# Mutating a nanobody against the toxin CcdB

Target, toxin CcdB from Burkholderiales: MARFDLYLNPNEDSRNSTPYVVDVQSDHVGSLPTRVVIPLRRSNLLGYTGAPSDLLPSFVIDGEDCFLDTPAMAAVPAGVLGKRIGSLGEFRGLIADARDRLFGGY

Starting nanobody, numbered sequentially along the chain: QVQLQESGGGSVQAGGSLRLSCVASGSTLIPASYDWYRQAPGKQRELVAGIDSDLNTVYGDFVKGRFTISRDNAKNTVYLQMDSLKPEDTAVYYCAALYANPQRRVRNYWGHGTQVTVSS

Predicted structure:
């Protein structure tokens, strides 16, 4: 597994609202038993809140409108990330900027 | 429209080797990543190997160093070198490619599969 790999959400109970997760953990610490991921949620969940697009960047993945829910990042056991779809490494700058926005980077 | 065509499958004796190829066509973009999957009868499709545009690779646990994924962007082709084949490797092997554009549209496409049969 590598940073920016895209996975089907391993939690089947939330997969309808949250179809994917993306690995955002540095490859320098790739031997840890956990990975930090950010969920990709369906965009209809943004209903009443217009959060900044640089914090919650949008993607269209296989026709599904999603947003990166950066504040909901979490560690998961590395072994649960089994259904890789591909890599979002081409968006590393966009994803890194969202993380920096969350933590007060300028 | 993007199309993926696998080739190189066939029958081989246990301990033998095969090289699968998958040619992508129908886009001016180079895929962000390629994956190989396999599916044996009655089993779920499982990841064999993946490779991204920086040539980072991932492998399924069952591969155990026997397979090598590579890509040639000039030929729009991904390869799977399969060595030390076992009867348990008998499956249909599928190529998949993920395309991404600057507007953050991401699409995953699948090939039709190629049969690999390993005899004991």
């Amino acid at each position: 597994m590598a940073r920016f790999d895209l996975y089907l959400n391993p939690n089947e109970d939330s997969r309808n609202s949250t179809p994917y997760v993306v690995d955002v953990q540095s490859d320098h610490v790739g031997s840890l038993p956990t990975r930090v991921v950010i969920p990709l949620r369906r965009s209809n969940l943004l209903g009443y809140t217009g959060a900044p697009s640089d914090l919650l960047p949008s993607f269209v993945i296989d026709g599904e409108d999603c947003f990166l829910d950066t504040p909901a990042m979490a560690a998961v056991p590395a072994g649960v990330l089994g259904k890789r779809i591909g890599s979002l490494g081409e968006f590393r700058g966009l994803i890194a900027d969202a993380r920096d926005r969350l933590f007060g980077g300028y | 429209q993007v199309q993926l065509q696998e080739s190189g499958g066939g029958s081989v004796q246990a301990g033998g080797s095969l090289r699968l190829s998958c040619v992508a066509s129908g886009s001016t973009l180079i895929p962000a990543s390629y994956d190989w999957y396999r599916q044996a009868p009655g089993k779920q499709r499982e990841l064999v190997a993946g490779i991204d545009s920086d040539l980072n690779t991932v492998y399924g646990d069952f591969v155990k160093g026997r397979f090598t994924i590579s890509r040639d962007n000039a030929k729009n082709t991904v390869y799977l070198q399969m060595d030390s084949l076992k009867p348990e490797d008998t499956a249909v092997y599928y190529c998949a490619a993920l395309y991404a554009n600057p507007q953050r549209r991401v699409r995953n496409y699948w090939g039709h599969g190629t049969q690999v049969t390993v005899s004991s």

All structures and binding changes described here are computed predictions, not experimental observations.

## L98V

The binder's L98, in CDR3, rests against the target's G86. What is L98V likely to do to binding?

Likely diminish it greatly. The design has no reliable modelled pose, and the starting sequence remains the current lead. Glycine offers no side chain to meet a partner halfway, so leucine's reach may be needed here.

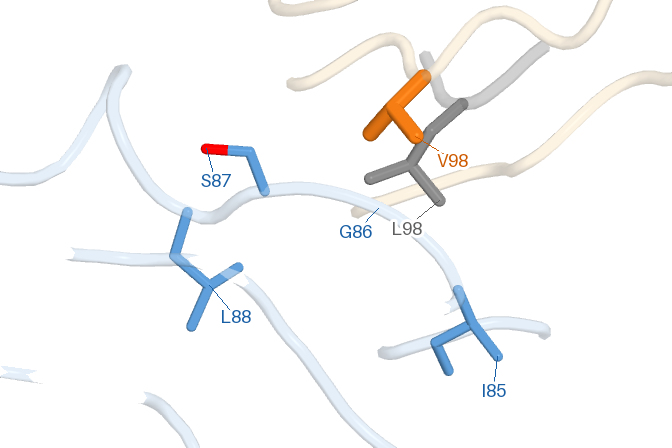
L98V near target I85, G86, S87 and L88, with the old side chain gray, the new one orange and target residues blue. In every panel, a dashed line is a polar contact in that particular model; the text counts only contacts that most of the models share.

## R104G

In CDR3, R104 hydrogen-bonds to the target's S58, lies against F59, F91 and L94, and pairs backbones with V60. Does R104G reduce the binder's predicted affinity?

Yes, drastically, and no convincing complex emerges. Glycine removes both the long nonpolar stem and the polar tip, and probably loosens the backbone as well.

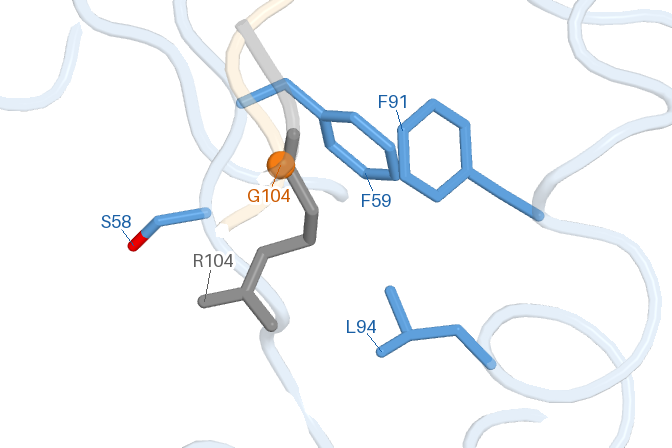
R104G with target S58, F59, F91 and L94.

## N108T

The backbone of CDR3 residue N108 hydrogen-bonds to the target's D62, and the residue also touches I85. True or false: N108T strengthens predicted binding.

True, and this design becomes the current lead. Threonine keeps those contacts, nestles against D62 and hydrogen-bonds to it through its side chain, while binder L98 now reaches target I85. The added hydrogen bond is a likely source of the gain.

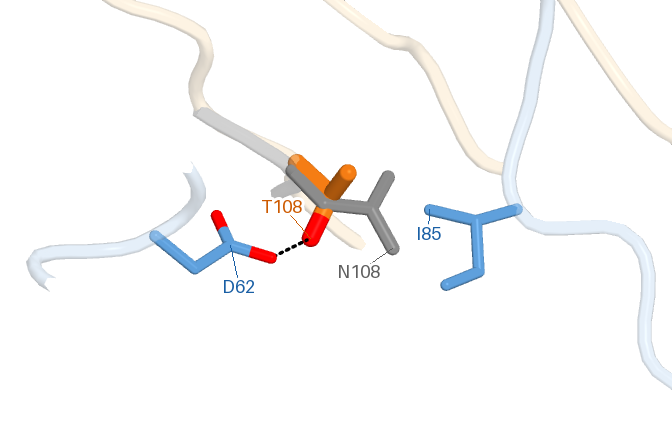
N108T with target D62 and I85.

## N101M

N101, in CDR3, only grazes the target's F91. Does N101M make a better or a worse binder in the model?

Neither; it stays comparable and is not kept. Methionine finds no lasting contact, although nearby binder residues pick up some packing. This position probably lies too far out for a hydrophobic side chain to help.

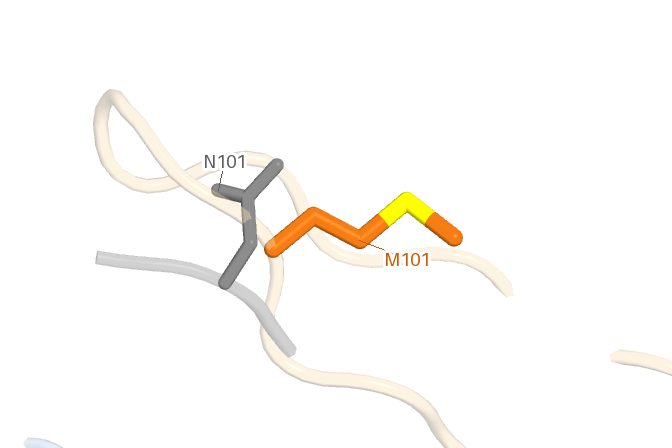
N101M, with no target residue close enough to be drawn.

## A32M + Y34V

In CDR1, A32 sits against the target's E90, and Y34 just brushes R84. What is A32M + Y34V likely to do to binding?

Likely weaken it severely, leaving no trustworthy pose. Methionine may crowd E90, or losing tyrosine may unsettle the binder's loop; the two effects cannot be separated.

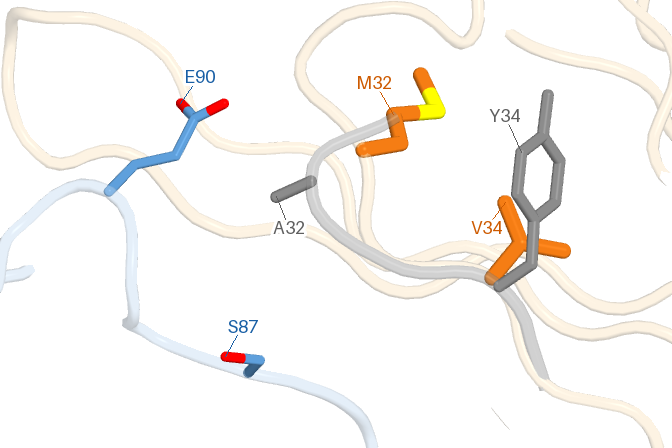
A32M + Y34V with target S87 and E90.

## T108D

The current lead's T108 hydrogen-bonds to the target's D62 and touches I85. Is T108D expected to reduce affinity?

Yes, by a wide margin, and the binder cannot be placed with confidence. Aspartate would trade a hydrogen-bond donor for a negative charge beside D62, so repulsion is the likely cause.

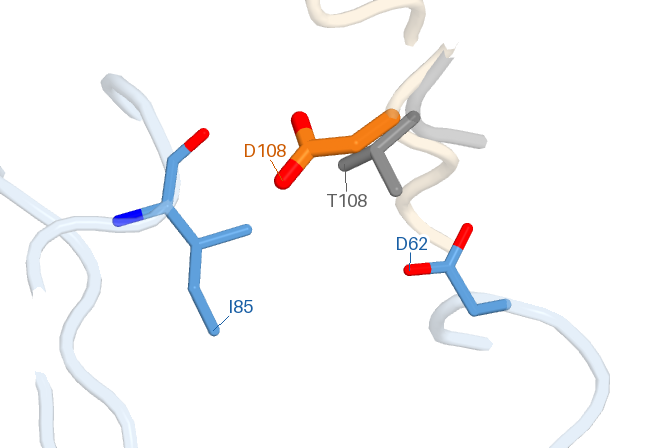
T108D laid onto the earlier design's pose, with target D62 and I85.

## V106F + T108G

CDR3 residue V106 forms backbone hydrogen bonds with the target's V60 and D62 and fits against I61 and L88; T108 engages D62 and I85. True or false: V106F + T108G strengthens modelled binding.

False; it gets far weaker, with no dependable pose. Phenylalanine may overfill the space around valine, while glycine gives up the hydroxyl and adds flexibility. Either could be responsible.

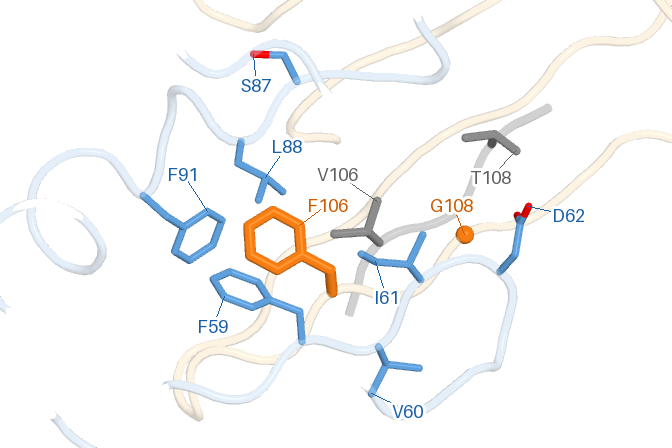
V106F + T108G with target F59, V60, I61, D62, L88 and F91.

## A32S + V106I

Binder A32 contacts target E90, and V106 lies along the V60–D62 backbone, touching I61 and L88. Is A32S + V106I predicted to bind better or worse?

Neither, so the current lead stands. Serine adds a hydrogen bond to E90, and isoleucine preserves valine's contacts. Elsewhere, binder R104 packs against target S58, while binder V58 loses target M1. Both conservative mutations seem tolerated, though opposing effects could cancel.

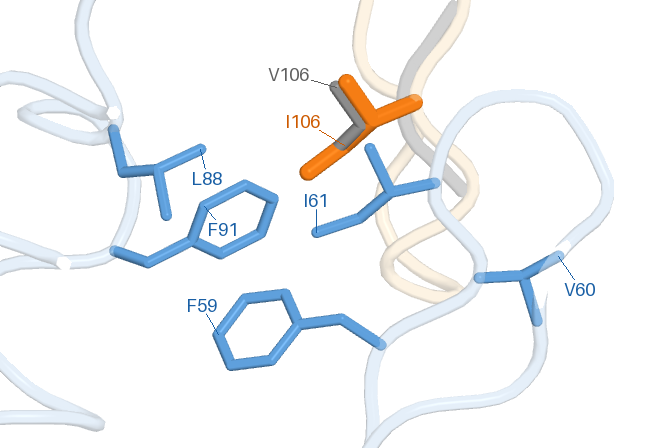
V106I with target F59, V60, I61, L88 and F91.

## T108S

Binder T108 offers target D62 a hydroxyl and packs against both D62 and I85. What is T108S likely to do to binding?

Likely nothing, and threonine stays. Serine retains the hydrogen bonds but sheds the packing, and binder L98 loses I85 too. The hydroxyl therefore seems to matter more than the methyl group.

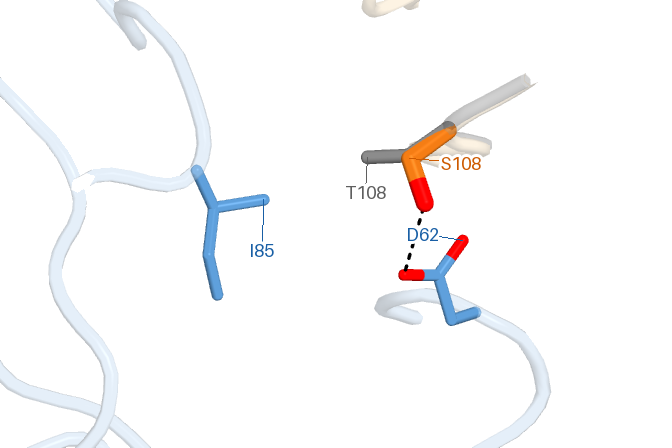
T108S with target D62 and I85.

## D54Q + R105I

D54, in CDR2, forms a salt bridge with the target's R92, and R105, in CDR3, leans on V60. Does D54Q + R105I reduce computed affinity?

No, it raises it, and both mutations enter the current lead. Glutamine hydrogen-bonds to R92, and isoleucine keeps the V60 contact. A nonpolar partner may suit valine, and an exposed salt bridge may be worth little, but neither mutation can be credited alone.

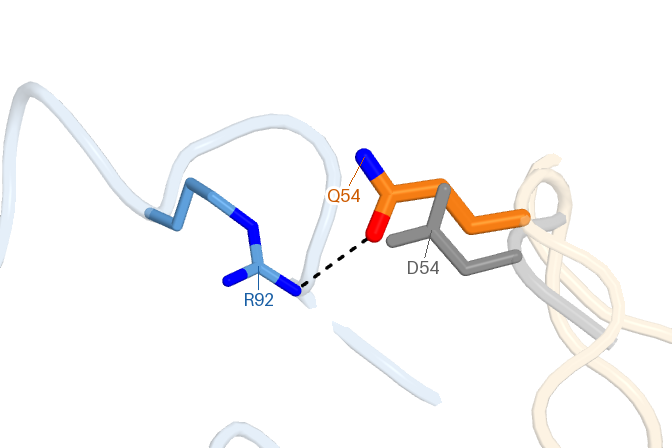
D54Q with target R92.

## Q54D + T108N

Binder Q54 now hydrogen-bonds to target R92, and T108 to D62. True or false: restoring the original residues with Q54D + T108N strengthens predicted binding.

False; binding gets weaker, and the current lead is unchanged. The salt bridge returns, but the side-chain hydrogen bond to D62 disappears, as do the contacts of binder S53 with target E90 and binder L98 with target I85. This fits threonine's earlier advantage, although position 54 may contribute.

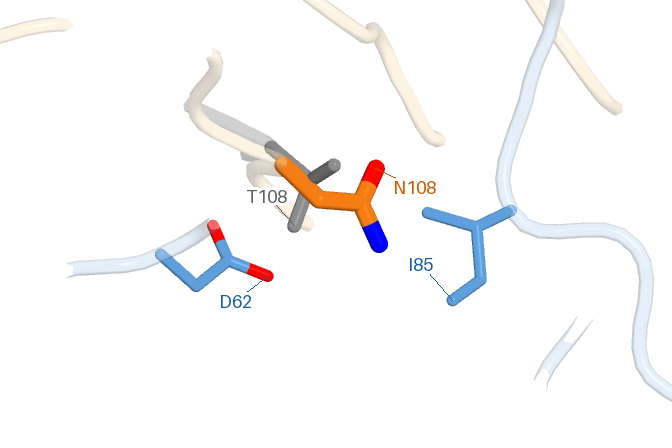
T108N with target D62 and I85.

## T108Q

Binder T108 holds target D62 through both backbone and side chain, and touches I85. Does T108Q give a better or a worse binder in the model?

Neither; it is about level, so threonine remains. Glutamine keeps the backbone bond to D62 and the I85 packing, and hydrogen-bonds to the I85 backbone, while binder L98 loses that residue. The new bond plausibly makes up for the one threonine's hydroxyl supplied.

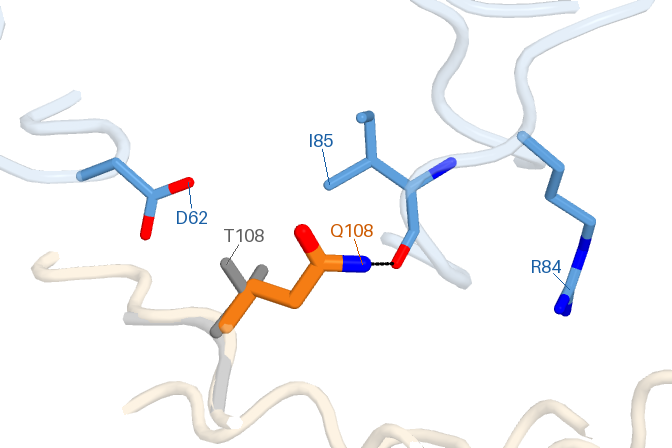
T108Q with target D62, R84 and I85.

## S53Y

In CDR2, S53 hydrogen-bonds to the target's E90. What is S53Y likely to do to binding?

Likely diminish it. Tyrosine makes no consistent contact with the target. It also has a hydroxyl, but the ring probably holds that group too far away to replace serine's.

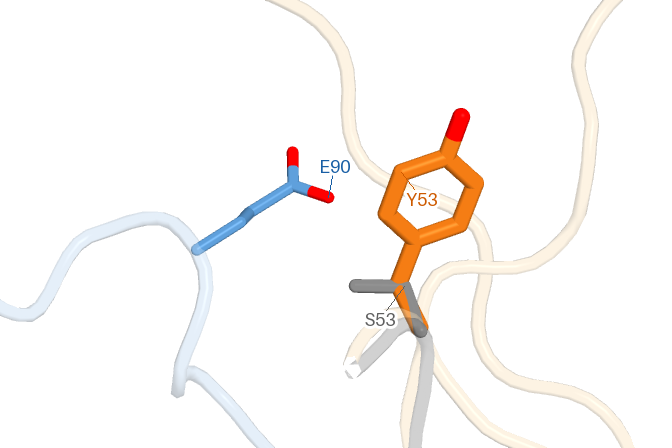
S53Y with target E90.

## V58N

The binder's V58, in CDR2, sits loosely near the target's M1, A2, D5 and R84. Does V58N lower predicted affinity?

Yes, it does. Asparagine touches M1 without gaining a hydrogen bond, and binder L98 loses target I85. A polar amide may be a poor match for the nonpolar side chains at the target's N-terminus.

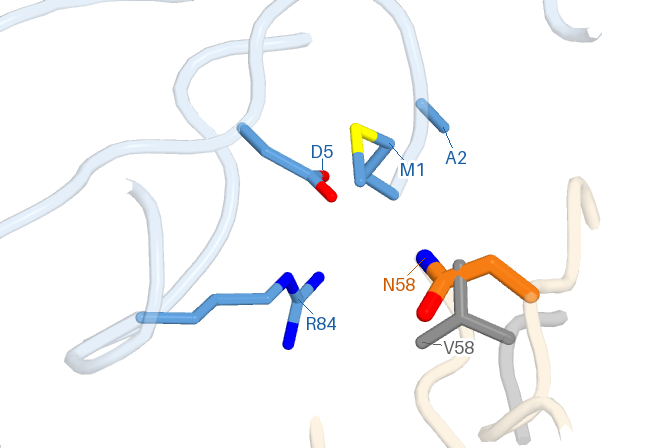
V58N with target M1, A2, D5 and R84.

## L98N + N101S

Binder L98 covers target I85 and G86, while N101 hardly reaches F91. True or false: L98N + N101S is expected to strengthen binding.

False; expected binding falls sharply, and no credible pose is found. Burying a polar group at 98 is the likelier cause, since that position was sensitive to valine whereas 101 accepted methionine. This design does not isolate it, however.

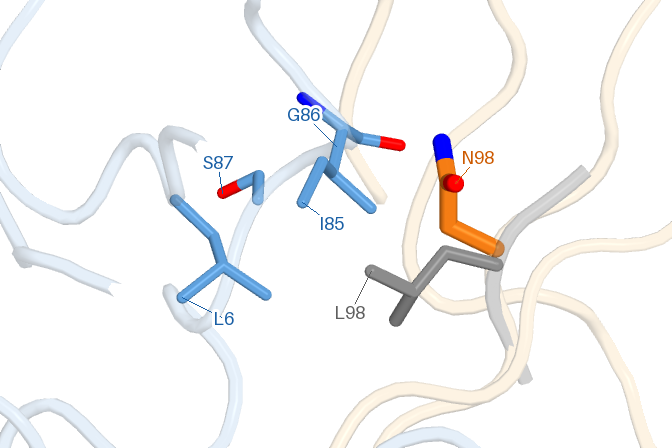
L98N laid onto the earlier design's pose, with target L6, I85, G86 and S87.

## S33N

S33, in CDR1, touches the target's S87 and hydrogen-bonds to its backbone. Would you expect a better or a worse binder from S33N?

A better one, by prediction, and it becomes the current lead. Asparagine stays against S87 without the hydrogen bond. Binder V106 gains target F91, while binder L98 and T108 both lose target I85. These contacts do not clearly explain the improvement.

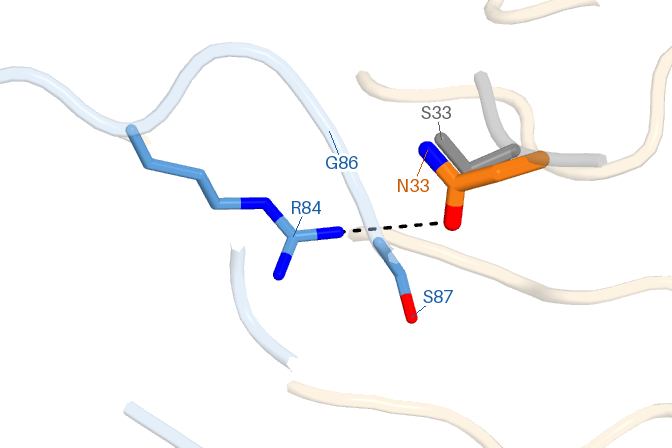
S33N with target R84, G86 and S87.

## I105E

Binder I105 rests on the target's V60. What is I105E likely to do to binding?

Likely weaken it, even though glutamate still touches V60. Both arginine and isoleucine have served here, so the trouble may be the negative charge, placed on a loop that runs past the target's acidic D62.

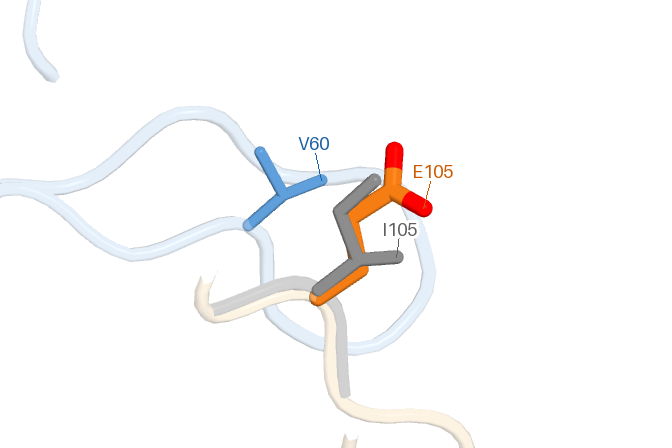
I105E with target V60.

## V58F

In the current lead, binder V58 contacts the target's M1 and A2. Does V58F reduce modelled affinity?

Yes, greatly. Phenylalanine lies against target R84 instead. Binder N33 gains a hydrogen bond to the target's S87 backbone, but binder D52 loses its salt bridge with target R92. The ring may be too large for valine's place, shifting CDR2 against the target.

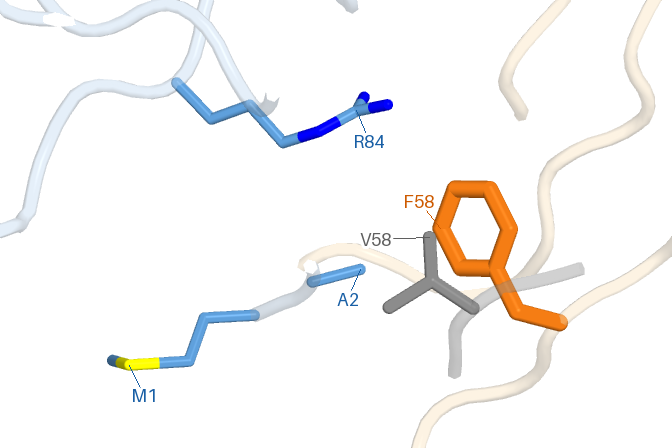
V58F with target M1, A2 and R84.

## What the predictions favor against CcdB

The best design carries S33N + D54Q + R105I + N108T. It has a confidently modelled interface and is predicted to bind far better than the starting nanobody.

Final sequence: QVQLQESGGGSVQAGGSLRLSCVASGSTLIPANYDWYRQAPGKQRELVAGIDSQLNTVYGDFVKGRFTISRDNAKNTVYLQMDSLKPEDTAVYYCAALYANPQRIVRTYWGHGTQVTVSS

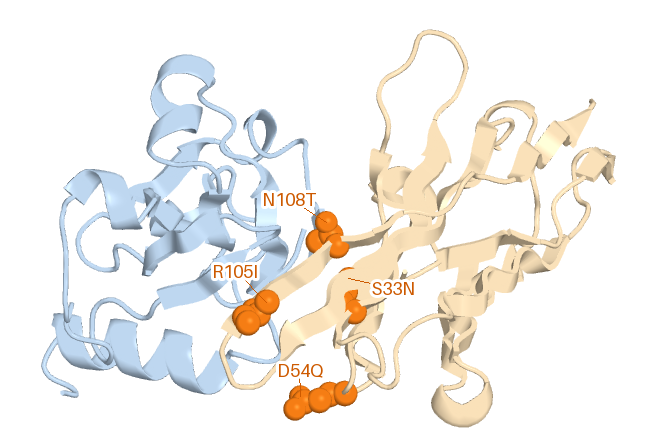
The final complex, with the target pale blue, the binder pale orange and side chains that differ from the start as orange spheres.

The predictions favor a CDR3 that pairs its backbone with the target's V60 and D62. Binder R104 supplies a long side chain spanning target S58, F59, F91 and L94. Position 106 suits valine, and apparently isoleucine, against target I61, L88 and F91, while leucine at 98 covers target G86. Isoleucine works at 105, beside target V60. Position 108 prefers a neutral side chain that makes its own hydrogen bond: threonine or serine to target D62, or glutamine to the I85 backbone.

Outside CDR3, the models favor asparagine at 33 against target S87, a small serine at 53 for target E90, and a compact nonpolar valine at 58 beside target M1 and A2. Binder D35, Y37 and L47 engage target R84, and binder D52 pairs with target R92, though none of these was mutated.

The predictions argue against acidic residues at 105 or 108, shortening the side chains at 98 or 104, aromatic rings at 53 or 58, and a polar amide at 58.